Fitting a helical minibinder to a peptidase S9A N-terminal domain

This site posed two chemical problems at once. A helical patch of leucine, alanine and proline offered a greasy surface to cover, while the strand beside it presented charges and backbone groups that would need partners if water were displaced. The target was a peptidase S9A N-terminal domain-containing protein from unclassified Acidobacteriota, possibly just one domain of it.

Target sequence: MIFECPNDCSERKLWIEDNPSHKRRLVKEYERSLSISWAPDSRLFFVNDASGSTETLCYIYDAATLKETDLALLIAAGDPESTEFLNVGHSYLNAKRWINSHELFVVLSGHTDEPPLRGFTLRYRVNLNGHVQKLSQHSEEEAQ

Starting 80-residue binder: GLSSEAMRYLFLPVEKDHPDIAKRVRAIQAAKAKGEPTGEEEAKTNRLIIDAAREKLGPEFFDKMVQRLLRQQARNALLN

Predicted starting complex, target first:
Amino acid sequence: MIFECPNDCSERKLWIEDNPSHKRRLVKEYERSLSISWAPDSRLFFVNDASGSTETLCYIYDAATLKETDLALLIAAGDPESTEFLNVGHSYLNAKRWINSHELFVVLSGHTDEPPLRGFTLRYRVNLNGHVQKLSQHSEEEAQ
Amino acid sequence: GLSSEAMRYLFLPVEKDHPDIAKRVRAIQAAKAKGEPTGEEEAKTNRLIIDAAREKLGPEFFDKMVQRLLRQQARNALLN
């Protein structure tokens, strides 16, 4: 079981509780809000962390070990063109859903920092073994 | 320094553009599987990977990527 506020709702900590033992392990601390989803086999879960108004980060956790994978690193390694969009000041990386227990549908969106704002949206199918497939890419330059 | 696992994140984006580096990586993996010493060749190959990745990703993002890799590596090392 995964939960945000075990004792005092003033704390912004994400915990996991092991059902047989009732032991709790700290997954991470956060500043604003999280979105969380379990893989179908309950071995991995993702966390989208809206850490500030200018970015969202995404992490994949192994529930047994709490090993963390930074999804941005995986995206950059598998699609180097993503670095342009990961490096802007308004960059929002979200895992949207599990396709299966080892693959994610992922959206990288954002915009430039200064007017005129130029938006982008990139969509990926990501295998956690490292294979990254770009499904679509839209940018400010797209005609209305 | 970056672990072998972390270095993979820097190698993957440049692998197709640098068959010479890819050949070195495969040779290092094979030598490790045989229990042969690889430290000097691995250090040289890692420098080639770093240079290629910095060029491919650009210096600003490369620096950010290295910092995130070091954070991930350090966090995951504490789990044992």
């Amino acid at each position: 079981m995964i939960f945000e506020c075990p004792n005092d709702c003033s704390e912004r900590k994400l915990w996991i509780e092991d059902n047989p033992s009732h032991k709790r392990r700290l997954v991470k601390e956060y500043e604003r809000s999280l979105s969380i989803s379990w893989a179908p086999d309950s071995r991995l879960f993702f966390v989208n962390d809206a850490s500030g108004s200018t970015e969202t980060l995404c992490y994949i956790y192994d529930a047994a070990t709490l090993k963390e994978t930074d999804l941005a690193l995986l995206i950059a390694a598998g699609d180097p063109e993503s670095t342009e969009f990961l490096n802007v000041g308004h960059s929002y990386l979200n895992a949207k859903r599990w396709i299966n227990s080892h693959e994610l549908f992922v959206v990288l969106s954002g915009h430039t920092d200064e007017p005129p704002l130029r938006g982008f949206t990139l969509r990926y199918r990501v295998n956690l073994n490292g294979h990254v497939q770009k499904l679509s890419q839209h940018s400010e330059e797209e005609a209305q | 320094g970056l672990s072998s696992e972390a270095m993979r994140y820097l190698f993957l984006p440049v692998e197709k553009d640098h068959p010479d580096i890819a050949k070195r990586v495969r040779a290092i993996q094979a030598a490790k599987a045989k229990g042969e010493p690889t430290g000097e060749e691995e250090a040289k190959t890692n420098r080639l990977i770093i240079d290629a990745a910095r060029e491919k990703l650009g210096p600003e993002f490369f620096d950010k990527m290295v910092q995130r890799l070091l954070r991930q590596q350090a966090r995951n090392a504490l789990l044992n």

All structures and binding effects described here were computed, and none was measured. The binder faced the site mainly with its first and fourth helices. In each round, a script made changes to the binder that was then the running best.

1. P13F+L57F changed Pro13, in the first helix, which rested on target Ala77 and Pro80, and Leu57, in the third, which touched target Thr83. The predicted result was a large setback. Phe13 met target Ala76 and Ala77 but missed Pro80, Phe57 kept Thr83, and binder Leu79 lost target Lys67. The rings may have been too bulky to seat closely.

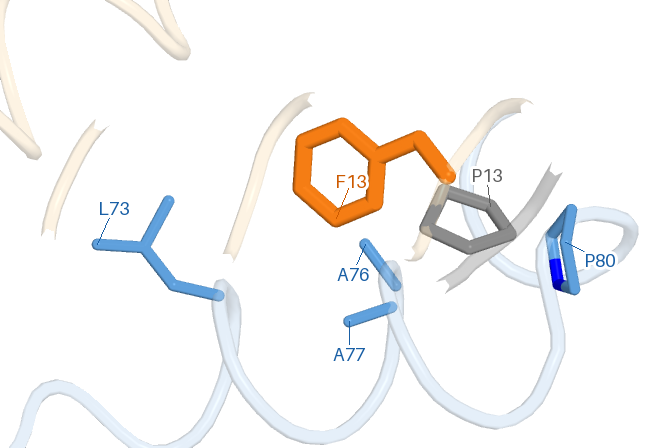
P13F is shown near target Leu73, Ala76, Ala77 and Pro80, with the old side chain gray, the new one orange and the target's residues blue. Only one of the repeated predictions is pictured each time, with dashes for its possible hydrogen bonds; the text counts only contacts that most of the models share.

2. F61Y+R75K altered the fourth helix. Phe61 lay against target Ala76, Thr83, Leu86 and Asn87, while Arg75 paired with target Glu68 and hydrogen-bonded to the backbone of Val27 and Leu66. Predicted binding got worse. Tyr61 lost Ala76, and Lys75 kept the salt bridge but neither backbone bond, probably because an amine cannot span as many acceptors as a guanidinium.

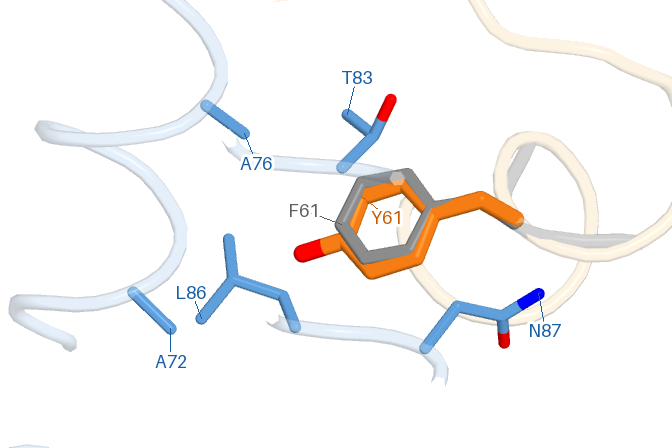
F61Y is shown with target Ala76, Thr83, Leu86 and Asn87.

3. E60R+L79F replaced Glu60, a fourth-helix residue touching target Asn87, and Leu79, in the terminal loop against target Leu66 and Lys67. Against the running best, the variant lost on predicted affinity. Arg60 found no lasting partner and Phe79 kept only Leu66, so either change could have been responsible.

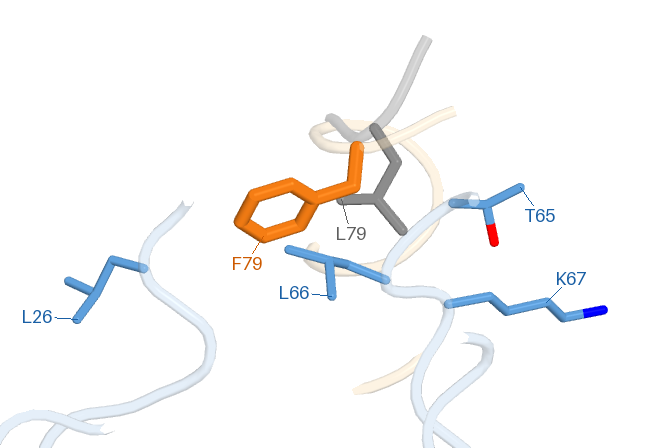
L79F is shown with target Thr65, Leu66 and Lys67.

4. Y9E+P13Y changed first-helix Tyr9, which covered target Leu73 and Leu74, and Pro13, on target Ala77 and Pro80. The modelled outcome was a major setback. Glu9 only grazed Leu73. Tyr13 reached target Ala76, Ala77 and Thr83, hydrogen-bonding to the last, but left Pro80, and binder Met65 lost Ala76. A carboxylate was probably a poor cover for leucines.

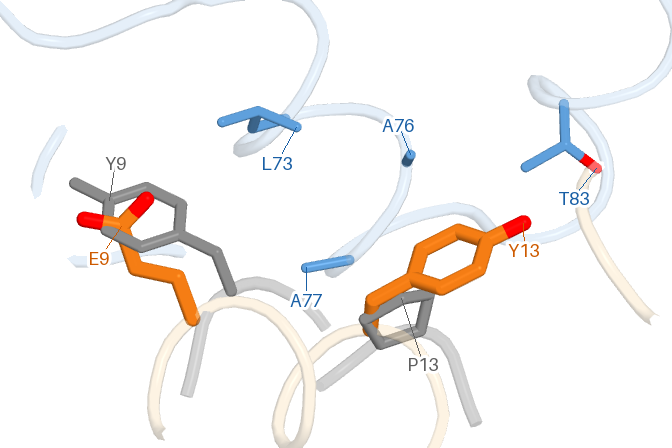
P13Y and Y9E are shown with target Leu73, Ala76, Ala77 and Thr83, the old binder laid onto the new pose.

5. F11H+P59A changed Phe11 in the first helix and Pro59 in the fourth, neither in steady contact with the target. Predicted binding got better, and this became the running best. The new residues made no steady contacts either, so the interface did not explain the gain. An effect on the binder's own fold was possible.

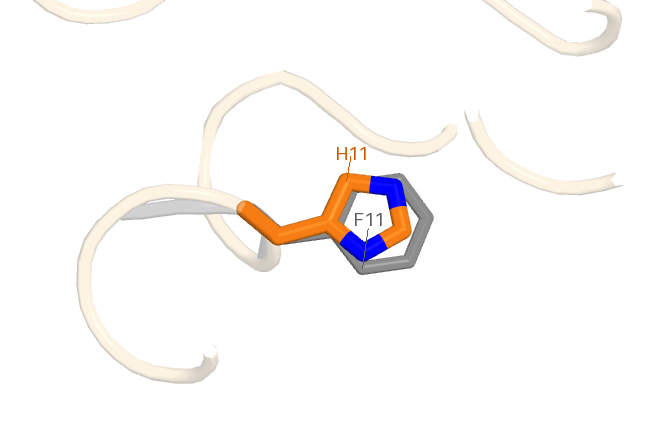
F11H is shown with no target residue close enough to draw.

6. E5W+Q72L removed the salt bridge from first-helix Glu5 to target Lys67 and the hydrogen bond from fourth-helix Gln72 to the backbone of target Asp70. The variant lost heavily on predicted affinity. Trp5 touched target Leu73 and Leu72 touched target Glu68, but the pose shifted and binder Leu12 and Pro13 left target Ala77. The polar links may have held the binder in register.

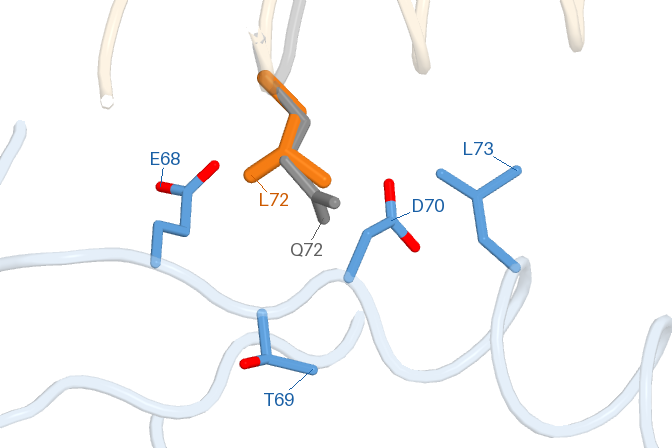
Q72L is shown with target Glu68, Thr69, Asp70 and Leu73.

7. P13V+V66I changed Pro13, on target Ala77 and Pro80, and fourth-helix Val66, which had no steady target contact. The prediction was a large setback. Val13 kept only Ala77, and Ile66 stayed off the target. Binder Arg75 gained target Tyr61, but binder Leu57 lost Pro80 and Met65 lost Ala76. Packing on the helical patch seemed to loosen, though neither change was isolated.

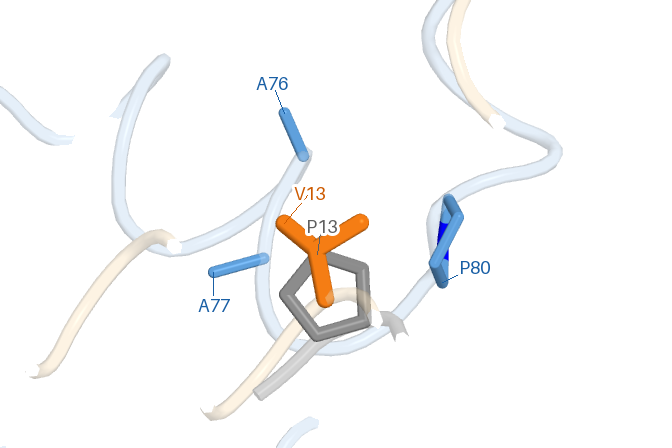
P13V is shown with target Ala76, Ala77 and Pro80.

8. Y9M+M65F changed Tyr9, on target Leu73 and Leu74, and fourth-helix Met65, on target Leu73 and Ala76. Modelled binding got worse. Both replacements kept the same partners, so the contacts alone did not account for the decline.

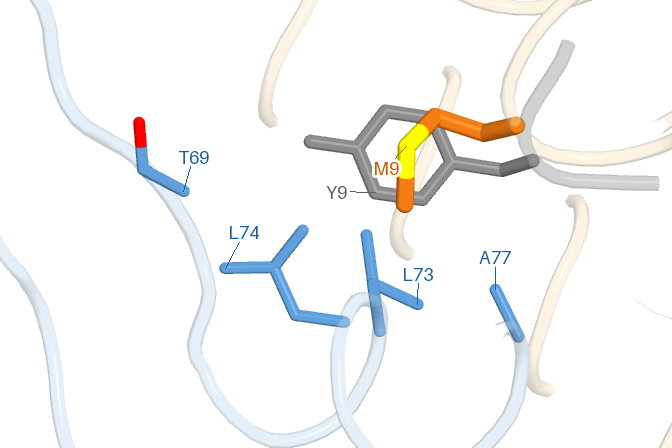
Y9M is shown with target Thr69, Leu73, Leu74 and Ala77.

9. Y9L+L79S replaced Tyr9, over target Leu73 and Leu74, and Leu79, against target Leu66 and Lys67. In predicted affinity, the variant fell far behind the running best. It could not be placed reliably on the target, leaving no contacts to read. Shrinking side chains at two distant parts of the interface may have removed too much packing.

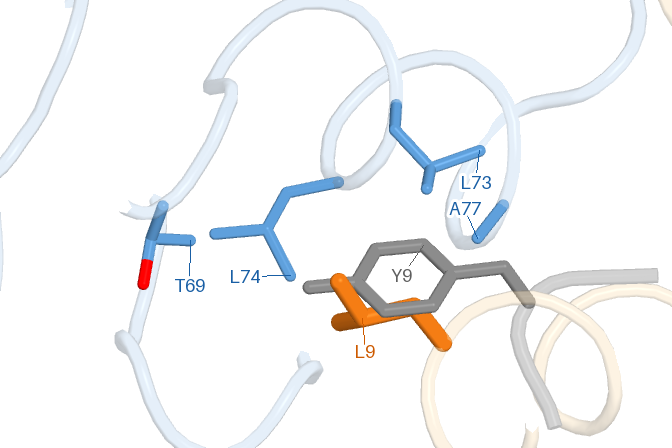
Y9L is shown with target Thr69, Leu73, Leu74 and Ala77.

10. K64L+L69D altered the fourth helix, where Lys64 hydrogen-bonded to target Asn87 and Leu69 leaned on target Leu73. The computed result was a severe setback. Neither new residue held a contact, the pose moved, and binder Leu12, Pro13 and Met65 each lost a partner on the helical patch. Placing a charge beside target Leu73 was a plausible cause.

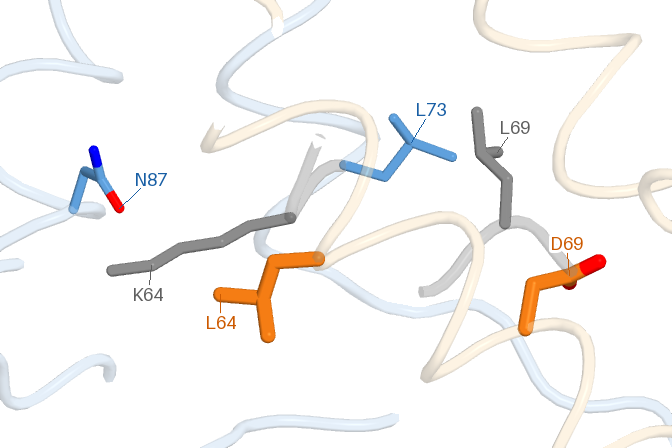
K64L and L69D are shown with target Leu73 and Asn87.

11. E5G+R75W changed Glu5, paired with target Lys67, and Arg75, which bound target Glu68 and the backbone of Val27 and Leu66. Predicted binding got much worse. Gly5 had no steady partner. Trp75 lay against Val27 and Glu68 and kept the Leu66 backbone bond, but both salt bridges were gone, which the added bulk apparently could not offset.

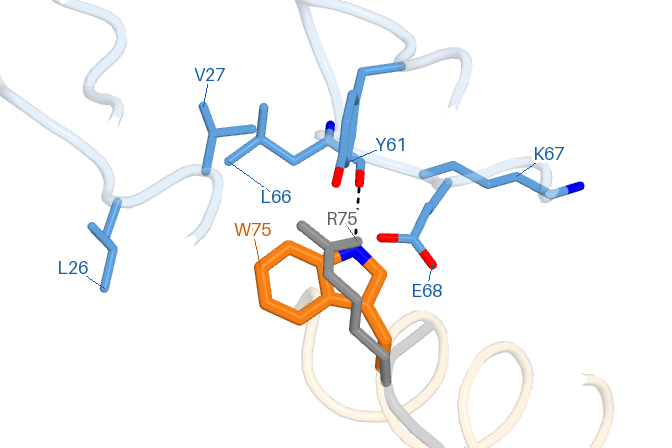
R75W is shown with target Val27, Tyr61, Leu66, Lys67 and Glu68.

12. E5S+Q72R again changed Glu5, the partner of target Lys67, and Gln72, bonded to the backbone of target Asp70. The variant lost by a wide margin on predicted affinity. No trustworthy binding arrangement emerged. Both replacements were polar, suggesting that length and charge mattered at one or both positions.

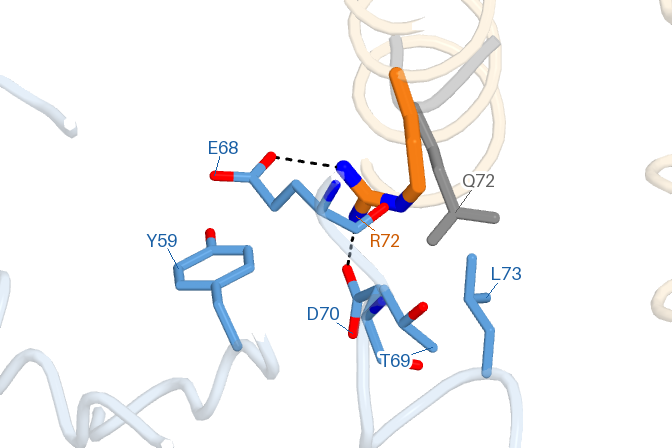
Q72R is shown with target Glu68, Thr69, Asp70 and Leu73.

13. Y9S+F61L removed the rings of Tyr9, on target Leu73 and Leu74, and Phe61, on target Ala76, Thr83, Leu86 and Asn87. The prediction was a large setback. Ser9 lost contact and Leu61 kept only Thr83. The binder shifted, its Lys64 finding the backbone of target Leu86 while its first helix lost Ala77 and Pro80. Uncovering target Leu73 and Leu74 probably contributed.

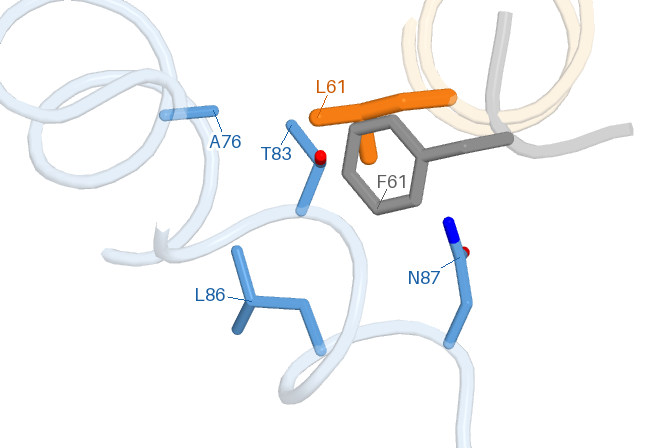
F61L is shown with target Ala76, Thr83, Leu86 and Asn87.

14. P13V+M65W changed Pro13, on target Ala77 and Pro80, and Met65, on target Leu73 and Ala76. Expected binding got far worse. Val13 kept only Ala77 and Trp65 only Leu73, while binder Glu5, Tyr9 and Leu12 lost target Lys67, Leu74 and Ala77, respectively. The large indole may have wedged the first helix away.

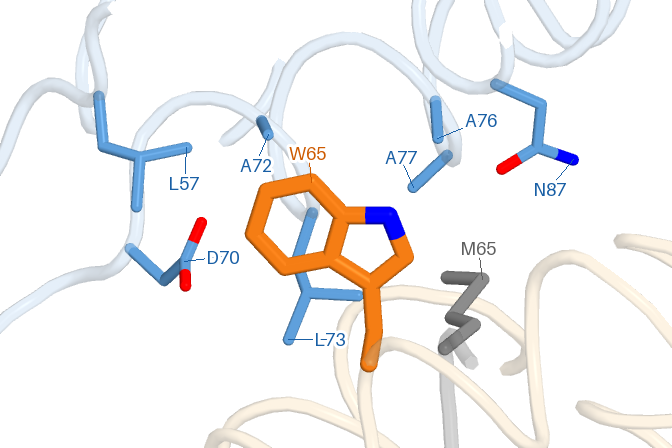
M65W is shown with target Ala72, Leu73, Ala76 and Ala77.

15. P13V+F61K changed Pro13, on target Ala77 and Pro80, and Phe61, on target Ala76, Thr83, Leu86 and Asn87. The variant won on predicted affinity and became the running best. Val13 held both of proline's partners, and Lys61 lay along target Thr83 and Glu84, near a complementary charge but without a salt bridge. Binder Tyr9 and Met65 gained target Ala77, and Lys64 traded its Asn87 hydrogen bond for packing. Since Val13 also appeared in two losing variants, its fit probably depended on the accompanying change.

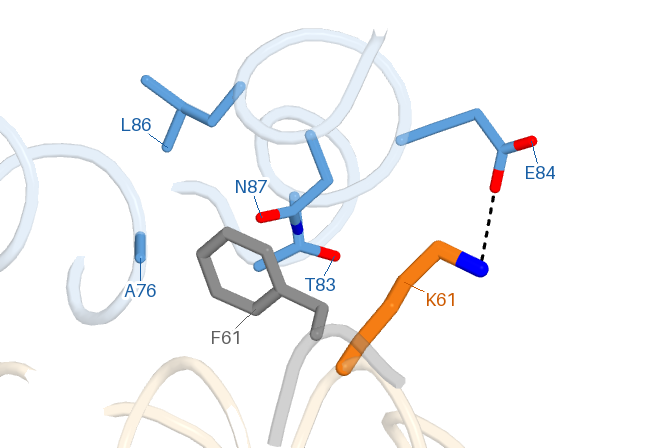
F61K is shown with target Ala76, Thr83, Glu84, Leu86 and Asn87.

16. R68E+L79Y changed fourth-helix Arg68, which paired with target Asp70 and lay across Ala72 and Leu73, and Leu79, on target Leu66 and Lys67. The modelled outcome was a major setback. Glu68 of the binder kept only Leu73, and Tyr79 lost contact. The pose shifted, breaking binder Glu5's salt bridge and bringing binder Arg8 near the like charge of target Lys67. Repulsion from target Asp70 may have driven the move.

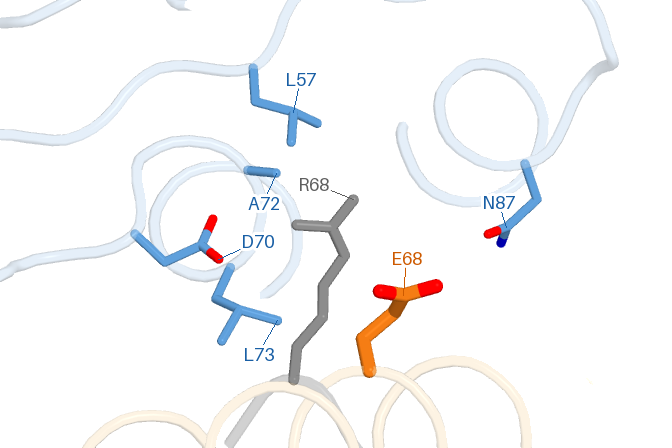
R68E is shown with target Asp70, Ala72 and Leu73.

The best design came from round 15 and carried F11H+P59A+P13V+F61K. It was predicted to bind far better than the start, with a confidently modelled interface.

Final binder: GLSSEAMRYLHLVVEKDHPDIAKRVRAIQAAKAKGEPTGEEEAKTNRLIIDAAREKLGAEKFDKMVQRLLRQQARNALLN

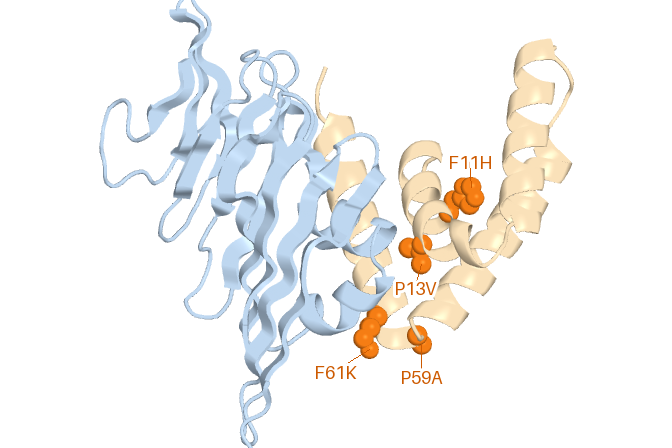
The final complex is shown with the target pale blue, the binder pale orange and the side chains that differ from the start as orange spheres.

Because changes came in pairs, the lessons for single positions remained inferences. On the target's helical patch, from Leu73 to Pro80, the predictions favored close nonpolar packing: binder Tyr9 over the leucines, Leu12 and a compact residue at 13 on Ala77, and flexible Met65 with Leu69 on Leu73. At the patch's rim, binder Lys61 suited target Thr83 and Glu84, at least alongside Val13.

Along the target's strand, the predictions favored matched polar partners: binder Glu5 for Lys67, Arg68 for Asp70, and Arg71 and Arg75 for Glu68. Binder Gln72, Arg75 and Asn76 supplied backbone hydrogen bonds, and Leu79 covered target Leu66 and Lys67, although Arg71 and Asn76 were never varied. The predictions argued against rings at binder positions 13, 65 and 79, replacing Tyr9, placing acids against the target's leucines, and giving up the strand's salt bridges or backbone bonds for bulk.